# Designing a nanobody against a DUF2288 protein

A phenylalanine, its aromatic ring carried on a helix, is the most distinctive residue of our site. It belongs to the target, a DUF2288 domain-containing protein from Burkholderiales.

Target sequence: MSKLQLTATDILRSRLNQETARLPFAELFRHFAAGSVVLVADGLDLVEVAVQFSQDNKTQVAQWMESGKIARASDQDAQKWVDQAQELWAVVVSPWVLVQENKASA

Starting nanobody: QVQLQESGGGLVQAGGSLRLSCAASGNPFSIKYSGWYRQAPGKEREFVAAITRRSIKAYADSVKGRFTISRDNAKNTVYLQMNSLKPEDTAVYYCASDVYDYWGQGTQVTVSS

Predicted starting complex, target first:
């Protein structure tokens, strides 16, 4: 068991949590236009999803996509967020911007 | 690789109208987002309006109903139609693109009372 693996994941989680912010969708609009915005369902922990994206966990990400728990934001999502002046919780895992309408408590 | 040229600024009386243009050259097919921002003296640059390639539009609350963003794909140009102008709309207006954080040089809009 690697000491660095446990320490690296804890540091990563803390950093992604600190970088998570609540922003108006207007500030994310250009990222949506680029196809880079991923909507995370209310039942998932946004920061934990960001950890798995950052660690390139393709299996977990594929399972979430297949089950509909995450998806690229649609035009309908974007139109709703514009119309409602919606704020979203957001965290960047380049090239993705992961967003959630109602952040789940850890 | 993408170049943005703003035009259409000037001096106008309150209640008047102006149309700003943002012409793109180089490789404009890569542009997915076009936005207008403005900066008044002593203030931070603020969002005004944006349009996506699929013509989804967004506006700042302060300009809704008065400003309209549109695009002409044949001319690779994005427009900002500004009606019912107020002195508080006075600013340098910048066009921006999503691809490389490209900004134009800005065009001055001055609204006198």
């Amino acid at each position: 068991m690697s000491k660095l693996q446990l320490t690296a994941t804890d540091i990563l989680r803390s950093r992604l949590n600190q970088e998570t912010a609540r922003l108006p969708f207007a500030e994310l609009f250009r990222h949506f236009a680029a196809g880079s915005v991923v909507l995370v369902a209310d039942g998932l922990d946004l920061v934990e999803v960001a950890v798995q994206f950052s660690q390139d966990n393709k299996t977990q990400v594929a399972q979430w996509m297949e089950s509909g728990k995450i998806a690229r934001a649609s035009d309908q999502d974007a139109q709703k967020w514009v119309d409602q002046a919606q704020e979203l919780w957001a965290v960047v895992v380049s090239p993705w911007v992961l967003v959630q309408e109602n952040k789940a408590s850890a | 690789q993408v170049q943005l040229q703003e035009s259409g600024g000037g001096l106008v009386q309150a209640g008047g109208s102006l149309r700003l243009s943002c012409a793109a050259s180089g490789n404009p097919f890569s542009i997915k987002y076009s936005g207008w921002y403005r900066q008044a003296p002593g203030k931070e640059r603020e969002f005004v309006a944006a349009i996506t390639r699929r013509s989804i539009k967004a506006y700042a609350d302060s300009v809704k109903g008065r400003f309209t963003i549109s695009r002409d794909n044949a001319k690779n140009t994005v427009y900002l139609q500004m009606n019912s102008l107020k002195p508080e709309d006075t600013a340098v207006y910048y066009c921006a693109s999503d691809v490389y954080d490209y900004w134009g040089q800005g065009t001055q809009v001055t609204v006198s009372s």

The binder's three variable loops are CDR1, CDR2 and CDR3, and numbering runs sequentially along each chain, without an antibody scheme. Every structure and binding outcome here is a computational estimate, not a measurement. Each variant is built from, and compared with, the best design so far: the incumbent.

## 1. Y33W+R54F

Problem: The starting design has no reliable pose, so its contacts are unknown. Does Y33W+R54F, enlarging a CDR1 ring and making a CDR2 arginine aromatic, improve binding?

Solution: No, the prediction is a regression. The variant also lacks a reliable pose, so contacts cannot explain why.

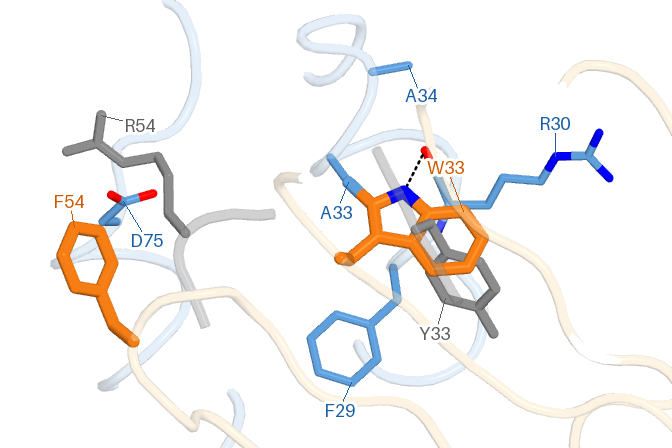
Y33W+R54F, with old side chains gray, new ones orange, and target F29, R30, A33, A34 and D75 blue. Throughout, dashed lines are the polar contacts of just the one model drawn; the text follows the consensus of the predictions, so the two can differ.

## 2. Y33Q+A58I

Problem: Y33Q+A58I puts an amide in CDR1 and a branched hydrocarbon in CDR2. Does the binder become less sticky?

Solution: Yes, it is predicted to be less sticky. Its placement remains uncertain.

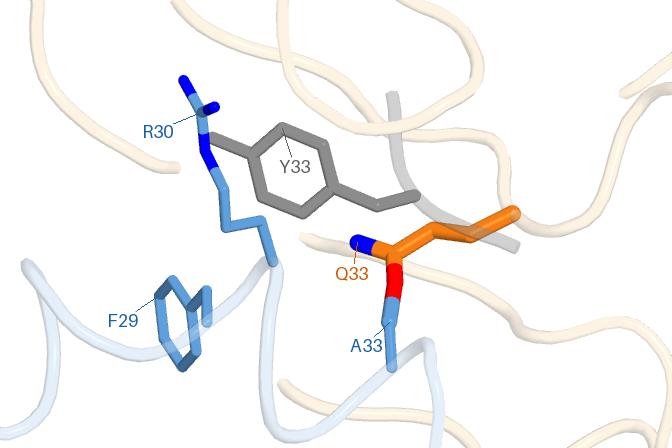
Y33Q with target F29, R30 and A33.

## 3. I56L+A58V+D101N

Problem: I56L+A58V+D101N reshapes two nonpolar CDR2 residues and neutralises a CDR3 acid. If built, would it beat the incumbent?

Solution: Probably not; it is expected to fall short, with no dependable pose to suggest a cause.

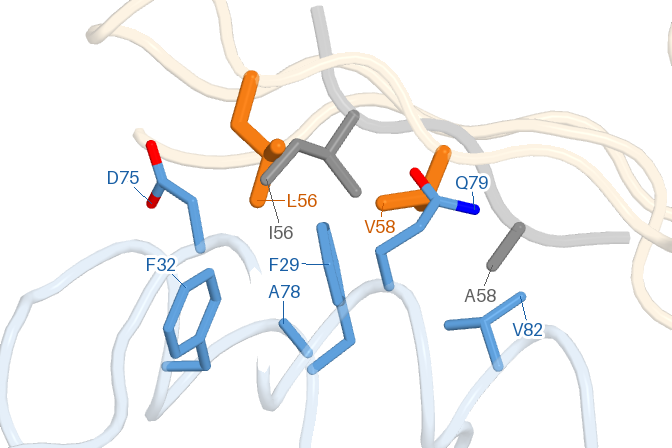
I56L+A58V with target F29, F32, A78 and V82.

## 4. Y33F+I56F

Problem: How does Y33F+I56F, removing a CDR1 hydroxyl and adding a CDR2 ring, affect recognition?

Solution: Predicted recognition suffers. Aromatic rings often pack well together, but no convincing complex emerges here.

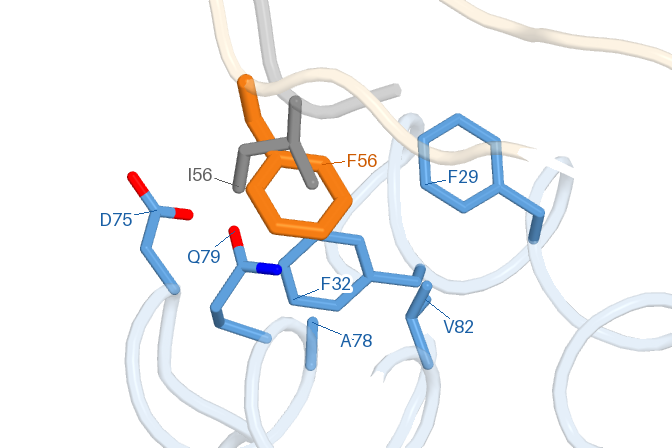
I56F with target F29, F32, D75 and Q79.

## 5. R54K+A58G+D101E

Problem: R54K+A58G+D101E preserves the charges in CDR2 and CDR3 while deleting a methyl group. What happens to the bound state?

Solution: It is computed to be destabilised. Its geometry stays unresolved, as does the reason.

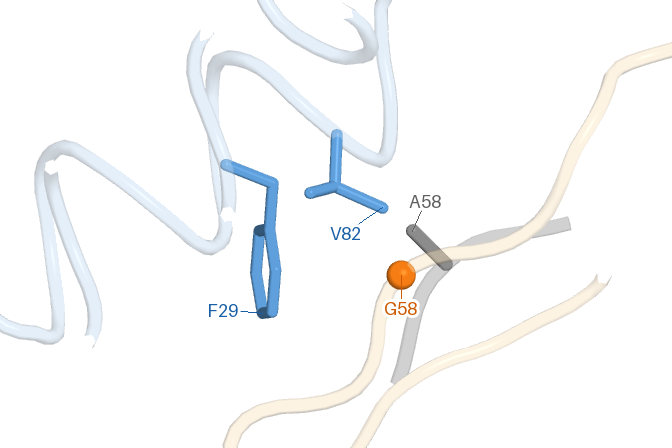
A58G with target F29 and V82.

## 6. Y33W+I56L

Problem: Y33W+I56L pairs a bulkier CDR1 ring with a shifted side-chain branch in CDR2. Does it strengthen binding?

Solution: No, modelled binding gets weaker, again without trustworthy contacts to interpret.

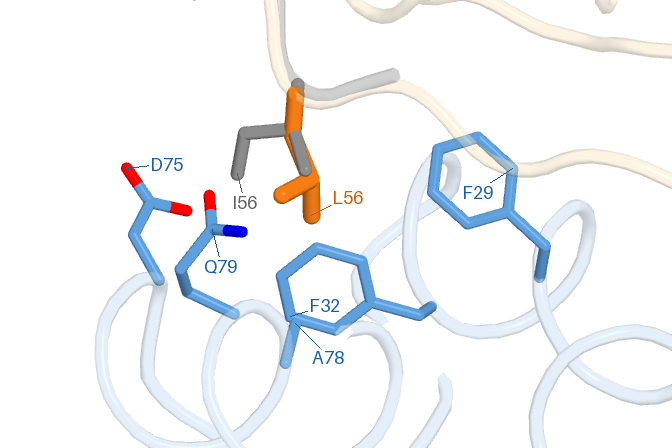
I56L with target F29, F32, D75, A78 and Q79.

## 7. Y33W+D98F

Problem: Is Y33W+D98F, which combines that tryptophan with a ring in place of a CDR3 acid, an improvement?

Solution: No, it is a predicted regression. The extra aromatic surface brings no settled pose.

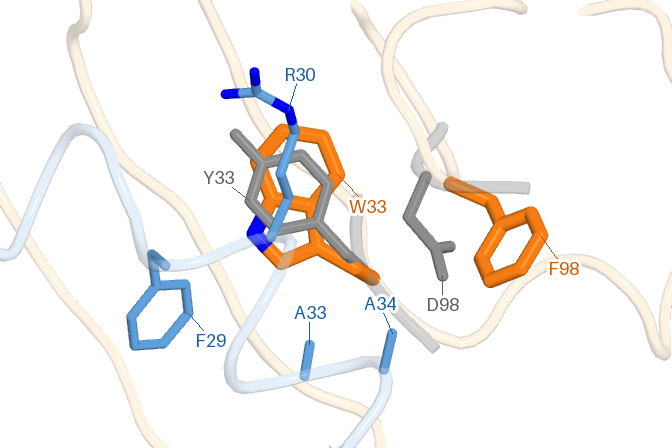
Y33W+D98F with target F29, R30, A33 and A34.

## 8. Y33V+K57Y

Problem: Y33V+K57Y shrinks the CDR1 residue and trades a CDR2 charge for a ring. Does the binder lose stickiness?

Solution: Yes, according to the prediction. Where it would sit is still unclear.

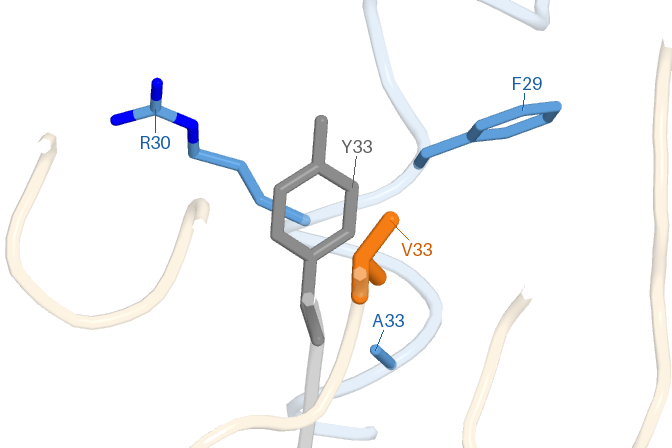
Y33V with target F29, R30 and A33.

## 9. I56T+D98E

Problem: I56T+D98E makes CDR2 more polar and lengthens a CDR3 acid. Would it outbind the incumbent?

Solution: Probably not; it falls short in the prediction and yields no credible pose. The starting design remains the incumbent.

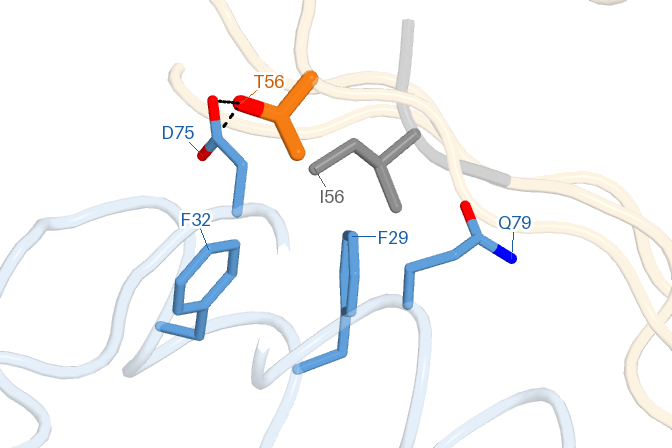
I56T with target F29, F32, D75 and Q79.

## 10. I56V+A58L+V99G

Problem: I56V+A58L+V99G trims one CDR2 side chain, extends another and removes one from CDR3. What happens to recognition?

Solution: Predicted recognition improves greatly, and all three swaps carry forward. A well-defined pose appears. Binder V56 nestles against target F29, F32, D75 and A78, while binder L58 lies against target A26, F29 and V82. Binder G99 makes no lasting contact. The valine and leucine plausibly fit around the target's F29 ring and bury nonpolar surface, though no swap can be credited alone.

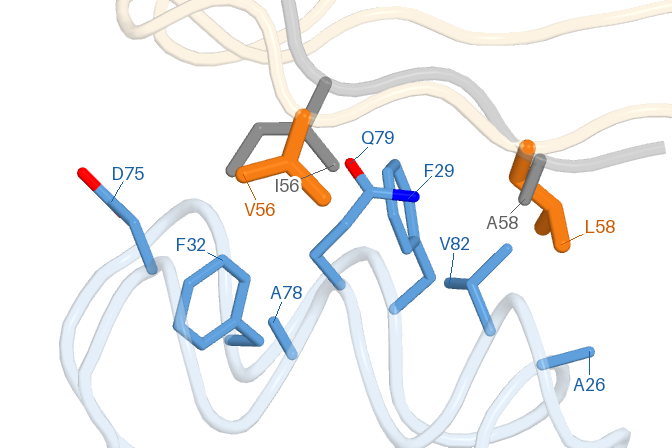
I56V+A58L with target A26, F29, F32, D75, A78 and V82.

## 11. R54N+V56L

Problem: In CDR2, R54 packs against target D75 and forms a salt bridge with it, while V56 meets target F29, F32, D75 and A78. How does R54N+V56L affect the bound state?

Solution: The modelled bound state is destabilised. Binder N54 only grazes target D75. Binder L56 leaves D75 and gains target Q79 and V82, while binder T52 loses its packing on target F32. The longer leucine may displace the loop, but we cannot separate that from the change at position 54.

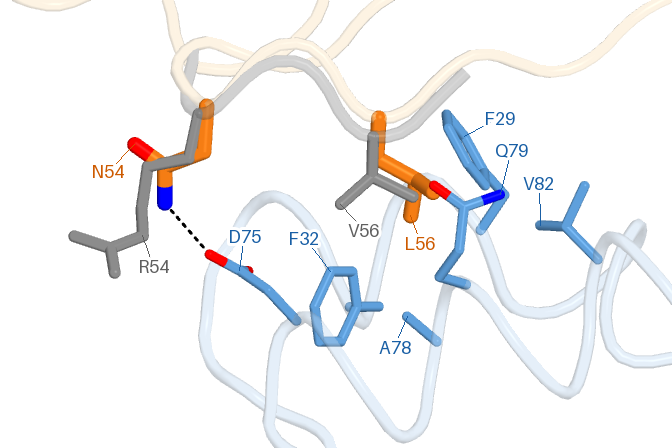
R54N+V56L with target F29, F32, D75, Q79 and V82.

## 12. Y33W+A50L+L58V

Problem: Binder Y33 rests on target R30 and A33. In CDR2, A50 touches target F29, and L58 touches target A26, F29 and V82. Does Y33W+A50L+L58V strengthen binding?

Solution: No, predicted binding gets far weaker, and the pose is no longer reliable. Crowding at binder positions 33 or 50, or shorter reach at 58, could each spoil the fit.

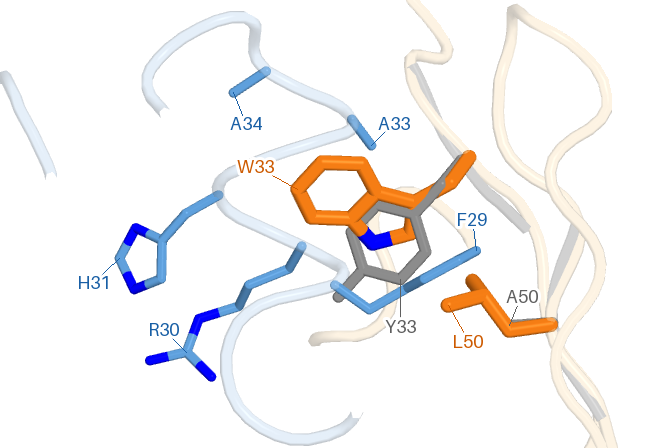
Y33W+A50L laid onto the earlier design's pose, with target F29, R30, H31, A33 and A34.

## 13. S55G+K57T

Problem: In CDR2, S55 has no consistent contact, and K57 only brushes target F29, Q79 and V82. Does S55G+K57T improve binding?

Solution: Yes, it is a predicted improvement and becomes the incumbent. Binder T57 makes a backbone hydrogen bond to target Q79, which binder G55 lightly touches. Flexible glycine and compact threonine may together let the loop settle against that helix.

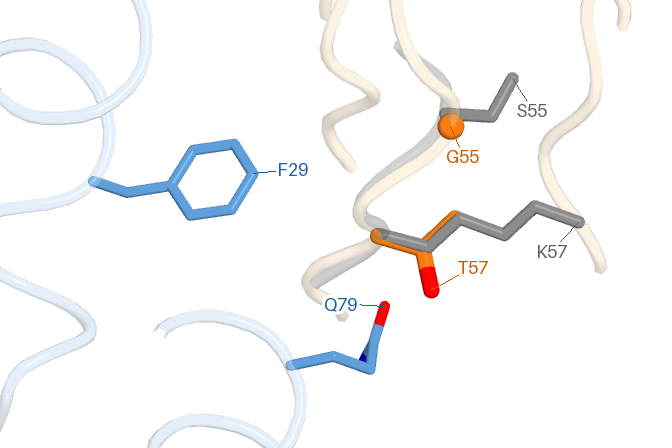
S55G+K57T with target F29 and Q79.

## 14. P28V+R54G

Problem: P28 in CDR1 makes no regular contact, while R54 in CDR2 holds its salt bridge to target D75. Does P28V+R54G make the binder less sticky?

Solution: No, it is predicted to become stickier, and both swaps stay. Binder V28 still has no stable contact, and G54 merely skims target D75. The salt bridge thus looks dispensable, but contacts do not explain the gain. Perhaps glycine permits a turn that other residues resist, or removing proline relaxes CDR1.

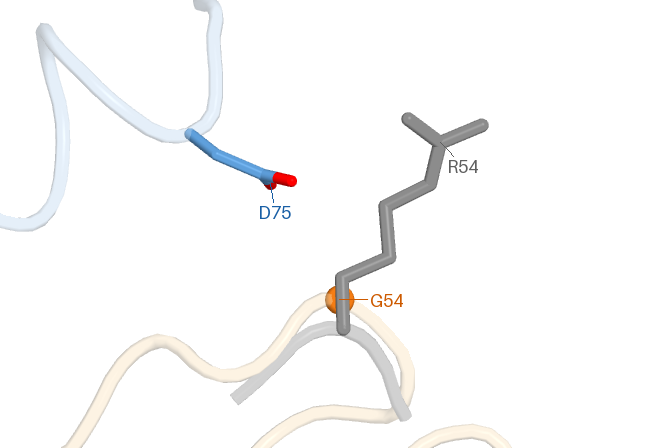
R54G with target D75.

## 15. G55R+L58F+Y100D

Problem: Binder G55 grazes target Q79, L58 sits against target A26, F29 and V82, and Y100 in CDR3 brushes target R30. If built, would G55R+L58F+Y100D beat the incumbent?

Solution: Probably not; it is expected to fall far short. Each new residue keeps its predecessor's partners, yet binder V56 loses its packing on target F29. The bulky F58 may wedge its neighbour away, or R55 may restrict the loop.

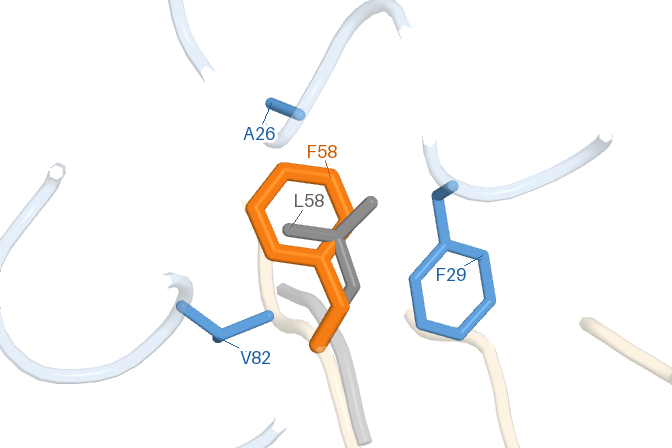
L58F with target A26, F29 and V82.

## 16. Y33E+Y100D

Problem: Binder Y33 lies against target R30 and A33, and Y100 just reaches R30. How does Y33E+Y100D, replacing both rings with acids, affect recognition?

Solution: Predicted recognition improves, and both swaps are kept. Binder E33 packs against target F29 and A33, while D100 only brushes target R30. Negative charge near that arginine may help, although no salt bridge appears. Since Y100D is tolerated here, the previous loss more likely came from G55R or L58F.

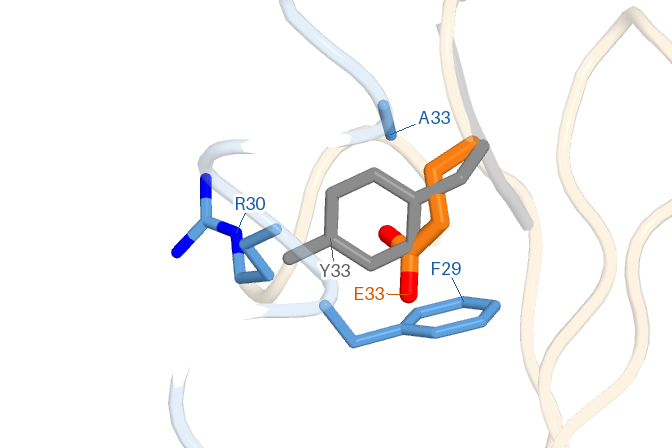
Y33E with target F29, R30 and A33.

## What this target wants

The best design is variant 16, predicted to bind far better than the start. It carries P28V+Y33E+R54G+S55G+I56V+K57T+A58L+V99G+Y100D.

Final sequence: QVQLQESGGGLVQAGGSLRLSCAASGNVFSIKESGWYRQAPGKEREFVAAITRGGVTLYADSVKGRFTISRDNAKNTVYLQMNSLKPEDTAVYYCASDGDDYWGQGTQVTVSS

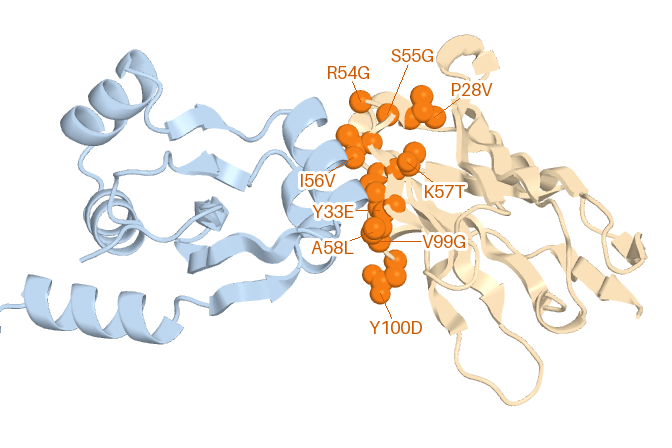
The final complex, target pale blue and binder pale orange, with side chains that differ from the start as orange spheres.

The predictions favor modestly sized side chains gathered around target F29. CDR2 supplies most of them: A50, T52, V56 and L58 all meet that ring. Binder T52 and V56 also cover target F32, and L58 extends to target A26 and V82. Valine at 56 with leucine at 58 is the favored nonpolar pair.

Around this core, the predictions favor binder T57 with its backbone hydrogen bond to target Q79, glycines at 54 and 55, and acids at 33 and 100. In CDR1, E33 joins the packing on target F29, while K32 rests against target A33 and A34.

They disfavor extra bulk at binder positions 33, 50 and 56, and a ring or a shorter side chain at 58, and they do not require a salt bridge to target D75. Because every swap comes with others, these are preferences among combinations, and they suggest that fit matters more than added hydrophobic bulk.